The binder covered a surface of a CGGC domain-containing protein from Methanococcales where several helices and loops meet. Hydrophobic side chains lay there among basic residues and a run of glutamates. The binder was an antibody Fv, made of the variable domains of a heavy chain (HC) and a light chain (LC). All structures and effects on binding described here were computed with a model, and none was measured.

Target sequence: MTKVAILRCDSAAKTCPAVGCVTAALNKKDTFKDYDNVELVTIITCGGCPGRLGLNQIKQLIEKHGVEVVHFATCMSALKPKCIYAEELKEEVEKMGAKVVIGSHF

Starting antibody: VH: EVQLVESGGGLVQPGGSLRLSCAASGYTLGSQLIHWVRQAPGKGLEWVGYNRPSSGETNYNEKFKGRFTISSDKSKNTAYLQMNSLRAEDTAVYYCSRFDLATGLDYWGQGTLVTVSS VL: DIQMTQSPSSLSASVGDRVTITCRASQAVDYSLAWYQQKPGKAPKLLIYSASNLGTGVPSRFSGSGSGTDFTLTISSLQPEDFATYYCQEDYSNSPTFGQGTKVEIK

Predicted structure:
């Protein structure tokens, strides 16, 4: 059982209810299709630019809730303007010991 | 310790060109953005643009688009600001600064002065 | 682009005074707003990030508040070392911009 979390853009969360992200994870679609077994632990936002609050939550998810993989939701790369902090956020999550997958649903 | 050192400033005539350097030490240029910010004598801070050394991604203040080019050379651990078609109003101290997720633009160089005058 | 407007452009104050500086964004930036202090001949120094969080080593007499478009930097009791120019800066957009600055001078 692979424990995953989804990180999404806080600005996008003002209008997007994340149904696409949740559906993809629960039905093992799109970026979730290659898991044998997957548990969606939670969906969080970055907490606002540049994403420091979201990183604090990701640290807790890794250390206390066993999250192994963090998916950066598609809204972080496909919306305009795209998130300019995503690469640094990815590096910080990887330093914490989790894998990062870019994308959630298509 | 992390240090940024700007160089390459000087006197140049209107219409001329100049390349500024931002040499990093204490860390390796990578995913963290390098911003260029200028300050005309007696004036405020003006954002010029940024570069992400790892990918080559750039963005510019529209005021300078087409005249200024920001780049980096990872083998020299140095960012660059190429300024063309210089005007008197480009006279300023030019800073480079590293963006850090935890602290924002917390590492700045000392600046290099560019004077555009006939 | 987002325009950042500071008020006032300059002020004179005495040691011990409470100083308030405002910053207005032309469109919402949520909490993505920083404040910088700059002394003559020096590079800027971060004071406040994410609208209200103190930077490392910044004295507690500095505080920030606001969200969206309207932000305030407050110095509760001005000290001699606080005479400087203060800038707000949004880091919400891909084209971050600074306010024009507020110069705090000794009265």

Numbering runs sequentially along each chain. Antibody residues are marked HC or LC, and all others belong to the target. Each step applied several replacements to the best design so far, called the incumbent.

The first step made HC F99→S and LC S50→A. The phenylalanine had rested against target P50 and Y85, while the serine had only brushed target R52. The modelled interface deteriorated sharply, and the starting design remained the incumbent. The variant could not be placed reliably on the target, so its contacts were unknown. Losing a ring against the proline was a plausible cause, since serine fills much less space.

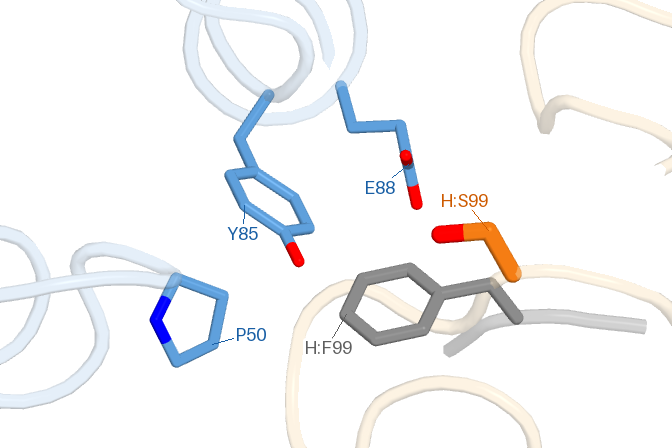
HC F99→S beside target P50, Y85 and E88, with the old side chain in gray, the new one in orange and the target's residues in blue. Each close-up shows one of several predicted models, with close polar atoms joined by dashes; the description keeps to bonds found in a majority of the models.

Next came HC R52→F, LC Y92→N and LC N94→R. The arginine had formed a salt bridge with E87 and a hydrogen bond to the I84 backbone. The tyrosine had bonded to S11, and the asparagine had lain against P81 and I84. A large deterioration followed, leaving no dependable binding geometry. Phenylalanine could supply neither of the arginine's polar interactions, which may have contributed.

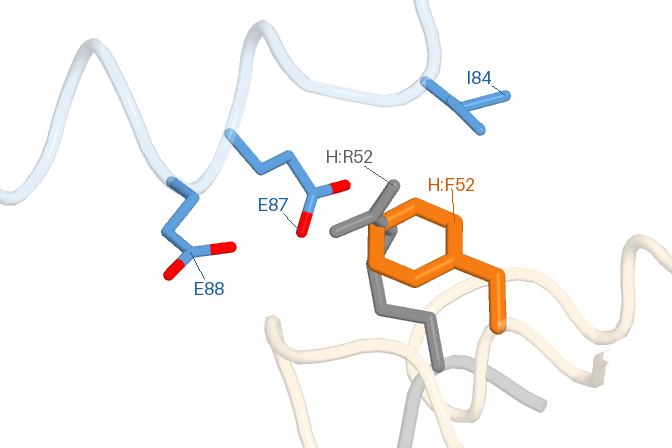
HC R52→F near target I84, E87 and E88.

The third step combined HC A102→S, HC T103→R, LC D91→G and LC N94→Y. The alanine's backbone had bonded to target R52, which the threonine grazed. The aspartate's backbone had bonded to Y85, and the asparagine had met P81 and I84. The interface deteriorated severely, with no trustworthy pose. An arginine near target R52 might have been repelled, and glycine might have loosened the LC loop.

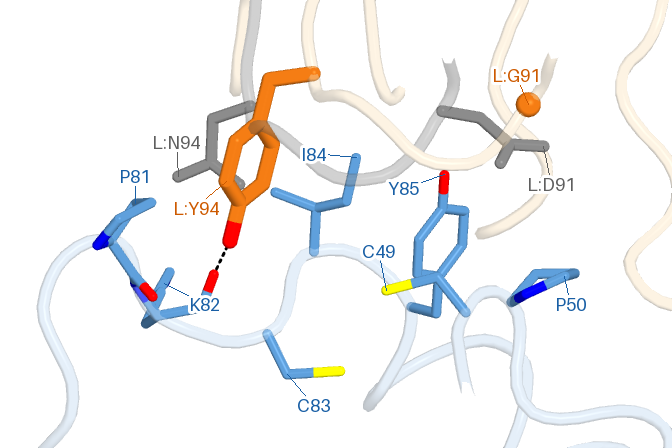
LC N94→Y and LC D91→G with target C49, P50 and P81 through Y85.

HC L101→Q was then tried with LC D91→N and LC Y92→N. The leucine had nestled among P50, Y85, E88 and L89, while the two LC residues had hydrogen-bonded to Y85 and S11, respectively. This set greatly worsened the modelled interface and left the antibody's position uncertain. A polar amide was probably a poor substitute for leucine in such greasy surroundings.

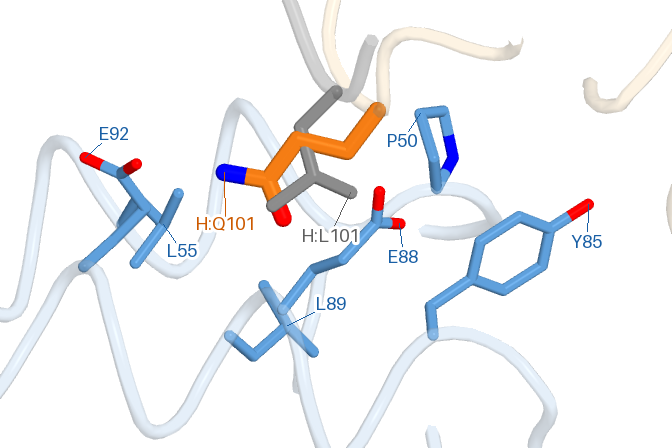
HC L101→Q among target P50, L55, Y85, E88 and L89.

Step five introduced HC S31→E, HC L33→E, HC G104→S and LC S32→N. HC S31 had touched E87 and bonded to E91, and LC S32 had bonded to the C49 backbone. The leucine and glycine had skimmed target I84 and R52, respectively. The deterioration was large, and no reliable complex emerged. Bringing two carboxylates toward a helix already rich in glutamate suggested charge repulsion.

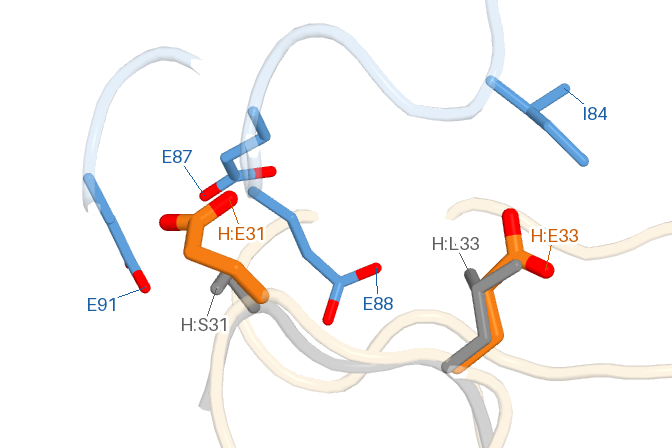
HC S31→E and HC L33→E laid onto the incumbent's pose, near target I84, E87, E88 and E91.

The sixth step made HC G104→L, LC G55→A and LC D91→L. HC G104 had lain just within reach of target R52, LC G55 had lacked a steady partner, and LC D91 had bonded through its backbone to Y85. The modelled interface held about level, so the incumbent stayed. HC L104 now leaned on target R52, and LC L91 lightly met C49, P50 and Y85. Elsewhere, HC Q32 gained a hydrogen bond to E88 while HC S54 lost its bond to E87, so gains and losses may have cancelled.

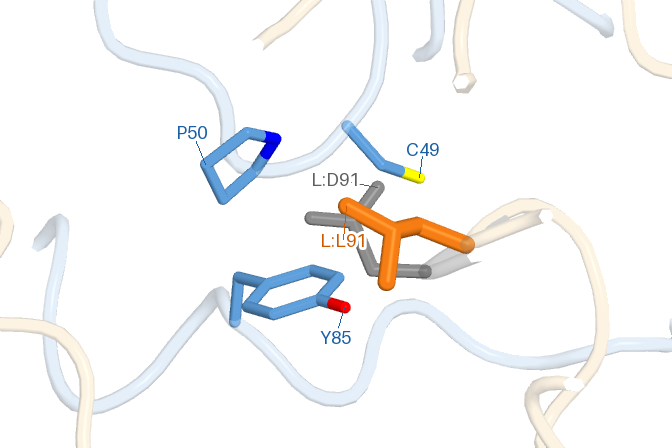
LC D91→L beside target C49, P50 and Y85.

HC Q32→R, HC L101→F, LC D30→S and LC S32→T followed. The glutamine had contacted E88, and the leucine had occupied the patch around P50 and L89. The aspartate had paired with K14, and the serine had bonded to the C49 backbone. The interface deteriorated steeply, without a credible pose. A rigid ring in the leucine's place and a lost salt bridge were both possible causes.

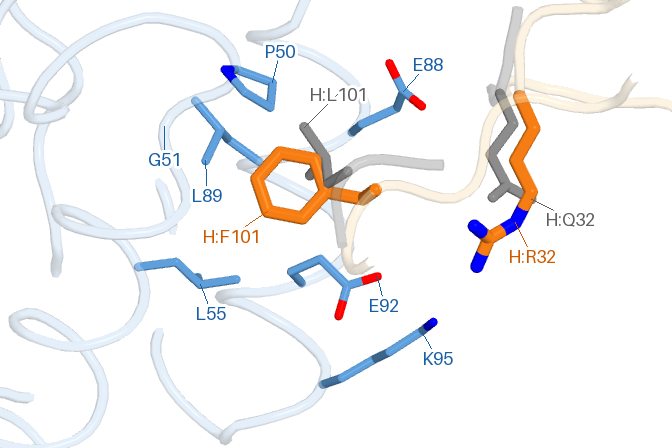
HC L101→F and HC Q32→R with target P50, L55, E88, L89, E92 and K95.

Step eight joined HC L101→F to LC D30→H, LC Y49→K and LC D91→W. In that order, the old residues had engaged the target's P50 patch, K14, R52 and Y85. The modelled interface fared far worse, and its geometry was unresolved. Larger rings may have crowded the region around P50, while lysine would have brought a like charge toward target R52.

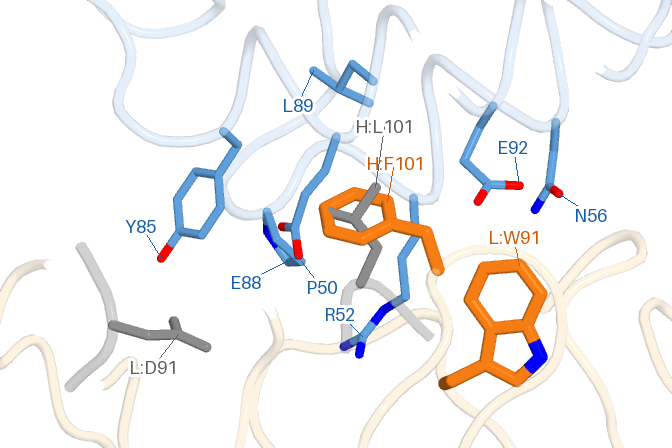
HC L101→F and LC D91→W near target P50, R52, Y85 and L89.

The ninth step comprised HC R52→K, HC S55→A, HC L101→W and LC S93→A. The arginine had held E87 and the I84 backbone, the leucine had filled the P50 patch, and the serines had grazed E87 and I84, respectively. The interface deteriorated, and no firm placement was found. Lysine kept the charge but perhaps not arginine's bonding geometry, and tryptophan may have been too bulky.

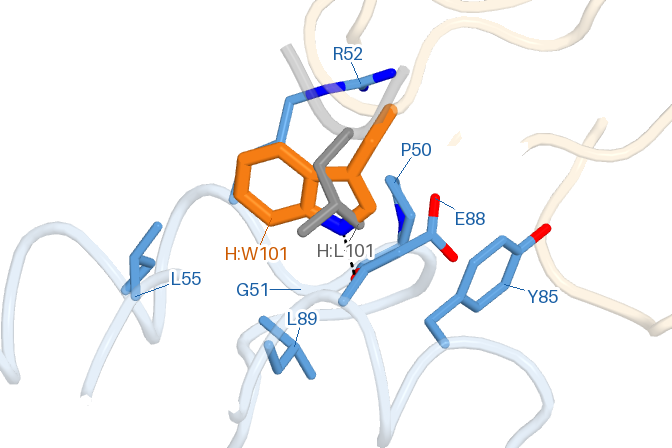
HC L101→W among target P50, R52, L55, Y85, E88 and L89.

Step ten brought together HC F99→H, HC G104→L, LC Y49→F and LC D91→L. The phenylalanine had covered P50 and Y85, and the aspartate's backbone had bonded to Y85. The tyrosine had rested on target R52, which the glycine scarcely reached. The modelled interface improved, and all four replacements passed into a new incumbent.

HC H99 kept the contact with P50 and added a hydrogen bond to target R52, against which HC L104 also settled. LC F49 touched both target R52 and L53, while LC L91 met C49 and retained the backbone bond. Both leucines had appeared in step six without a net gain. That pointed toward the histidine, the phenylalanine or their combination with the leucines, though no replacement was tested alone.

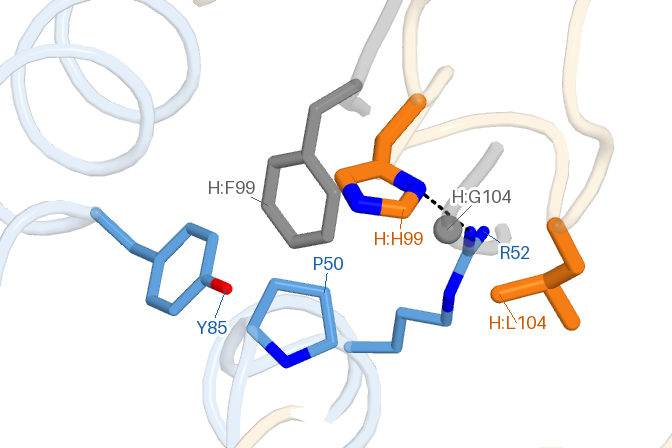
HC F99→H and HC G104→L with target P50, R52 and Y85, the old binder laid onto the new pose.

HC S31→D, HC L104→M and LC S50→D were applied to this incumbent. HC S31 had bonded to E91 and the E87 backbone, and the leucine had flanked target R52. LC S50 had by now bonded to the G47 backbone and touched L53. The interface deteriorated heavily, and the pose became uncertain. As in step five, an acid at HC 31 may have been repelled by the glutamates.

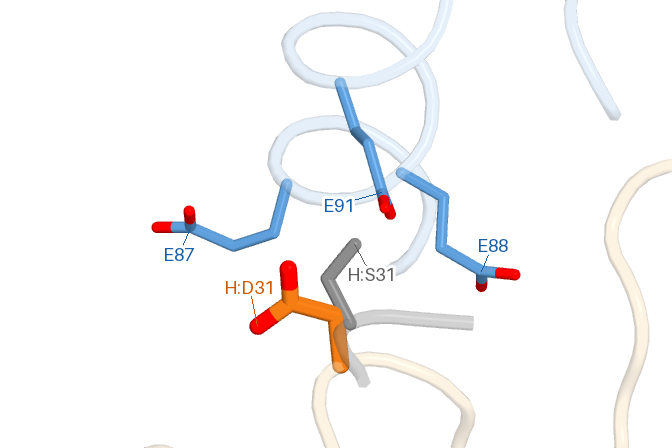
HC S31→D facing target E87, E88 and E91.

The twelfth step made HC Y50→M, HC A102→L and LC Y92→L. HC Y50 had lain against I84. In the incumbent, the alanine had made only glancing contact with L55 and E92, as had LC Y92 with S11, C49 and P81. The result was an improvement in the modelled interface, and this variant became the incumbent. HC L102 pressed against L55 and M96, HC M50 maintained the contact with I84, and LC L92 stayed peripheral. Fuller coverage of hydrophobic surface was a likely reason, especially as HC L101 now reached L55 and HC L33 reached Y85.

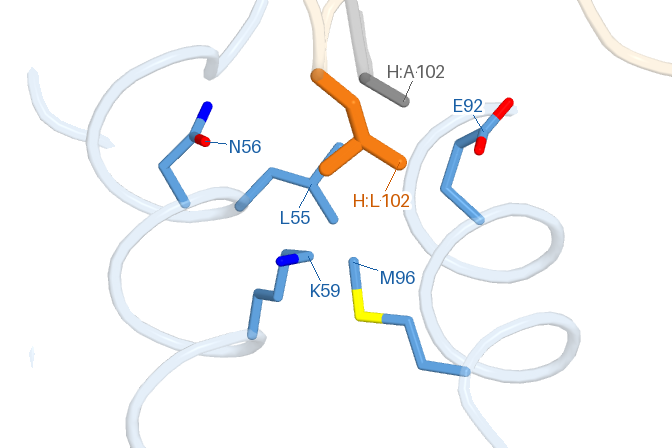
HC A102→L near target L55, N56, K59, E92 and M96.

Then came HC E57→K, LC S32→D and LC L91→F. The glutamate had skirted K82 and I84. Both LC residues had touched C49, with the serine bonding to its backbone and the leucine's backbone bonding to Y85. The interface deteriorated greatly, leaving no reliable contacts to inspect. Charged aspartate cannot donate a hydrogen bond as serine can, and phenylalanine may have overfilled the leucine's space.

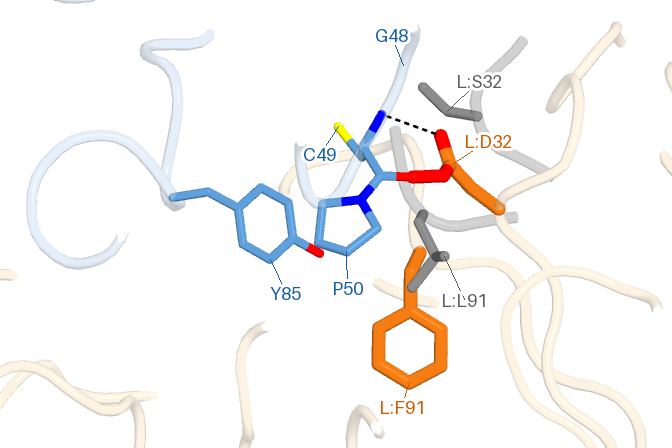
LC S32→D and LC L91→F beside target G48, C49, P50 and Y85.

Step fourteen tested LC Y31→T, LC F49→M and LC N94→D. The tyrosine had loosely met D10, K14, G47 and G48, the phenylalanine had covered target R52 and L53, and the asparagine had brushed P81, K82 and I84. The modelled interface suffered a large deterioration. LC T31 bonded to the G47 backbone, LC M49 lay against P50, and LC D94 grazed I84. Meanwhile, HC H99 lost its hold on target P50 and R52, which suggested that the new contacts came at the cost of more valuable ones.

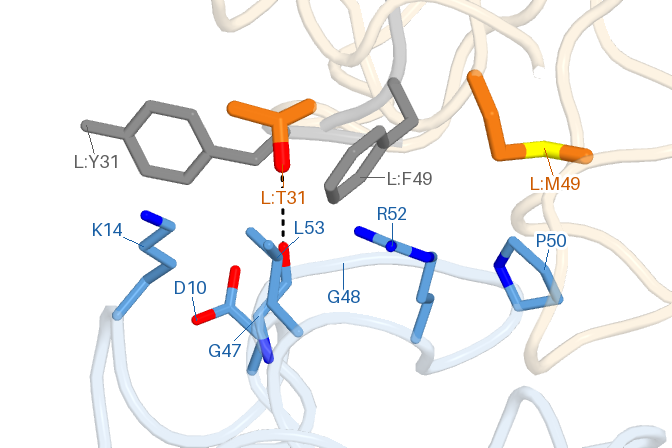
LC Y31→T and LC F49→M with target D10, K14, G47, P50, R52 and L53.

HC L101→F was next combined with LC S32→Y, LC F49→W and LC L92→F. HC L101 had sat among target P50, R52, L55, E88 and L89. The serine had held C49, the phenylalanine had spanned target R52 and L53, and LC L92 had skimmed S11 and C49. The interface deteriorated sharply, with no convincing placement. Every replacement added bulk, so crowding was a reasonable inference.

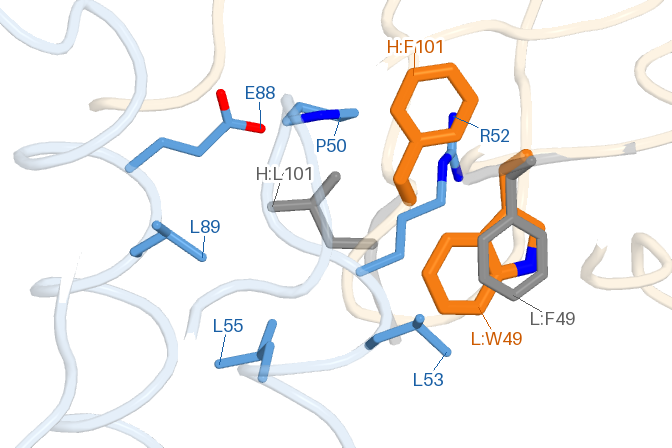
HC L101→F and LC F49→W laid onto the incumbent's pose, near target P50, R52, L53, L55 and L89.

Step sixteen paired HC T103→D with LC Y31→D. The threonine had made no lasting contact, and the tyrosine had lightly touched D10, K14, G47 and G48. The modelled interface improved, and both replacements were kept. LC D31 formed a salt bridge with K14, and neighbouring LC D30 gained contact with S11. These gains may have outweighed the like charge of D10, which LC D31 also touched. HC D103 still had no steady partner, so contacts did not explain any part it played.

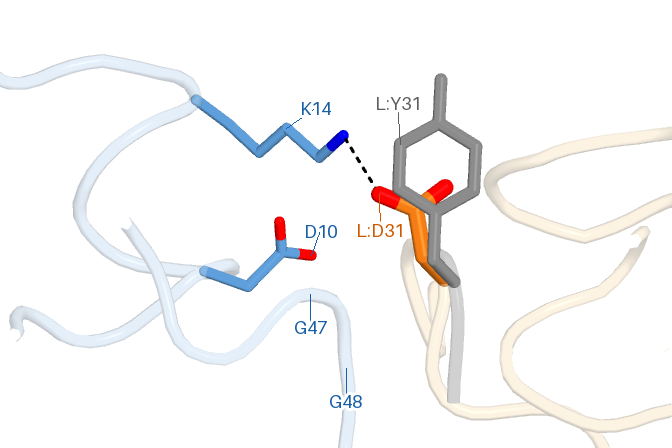
LC Y31→D beside target D10, K14, G47 and G48.

This variant was the best overall. It carried the replacements from steps ten, twelve and sixteen, and its confidently modelled interface was greatly improved over the start.

Final antibody: VH: EVQLVESGGGLVQPGGSLRLSCAASGYTLGSQLIHWVRQAPGKGLEWVGMNRPSSGETNYNEKFKGRFTISSDKSKNTAYLQMNSLRAEDTAVYYCSRHDLLDLLDYWGQGTLVTVSS VL: DIQMTQSPSSLSASVGDRVTITCRASQAVDDSLAWYQQKPGKAPKLLIFSASNLGTGVPSRFSGSGSGTDFTLTISSLQPEDFATYYCQELLSNSPTFGQGTKVEIK

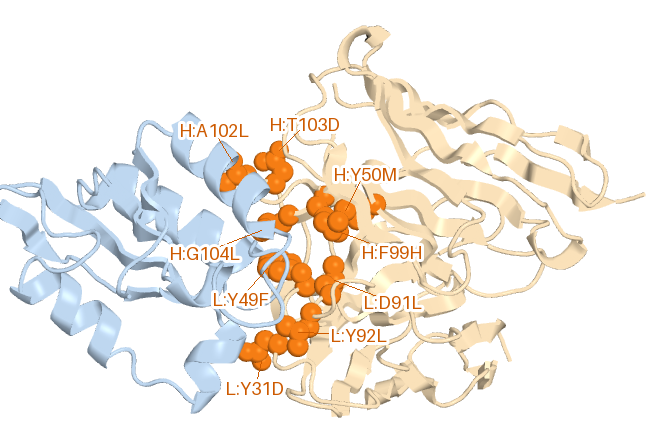
The whole final complex, with the target in pale blue, the binder in pale orange and side chains that differ from the start as orange spheres.

Because replacements always came in groups, the preferences at single positions remained inferences. The predictions favored moderately sized hydrophobic side chains across the site: leucine at HC 101 against P50, L55 and L89, leucine at HC 102 against L55 and M96, and leucine at LC 91 against C49. HC L33 and HC M50 covered I84. They also favored surrounding target R52, with a hydrogen-bonding histidine at HC 99, leucine at HC 104, phenylalanine at LC 49 and a salt bridge from HC D106. Among the other polar positions, the favored design used aspartates at LC 30 and LC 31 near K14, small serines at HC 31 and LC 32, and arginine at HC 52 beside I84 and E87.

The predictions disfavored sets that placed an aromatic ring or glutamine at HC 101, a ring at LC 91, or anything larger than serine at LC 32. They likewise argued against giving up HC R52 or pointing an acid from HC 31 toward the target's glutamate-rich helix.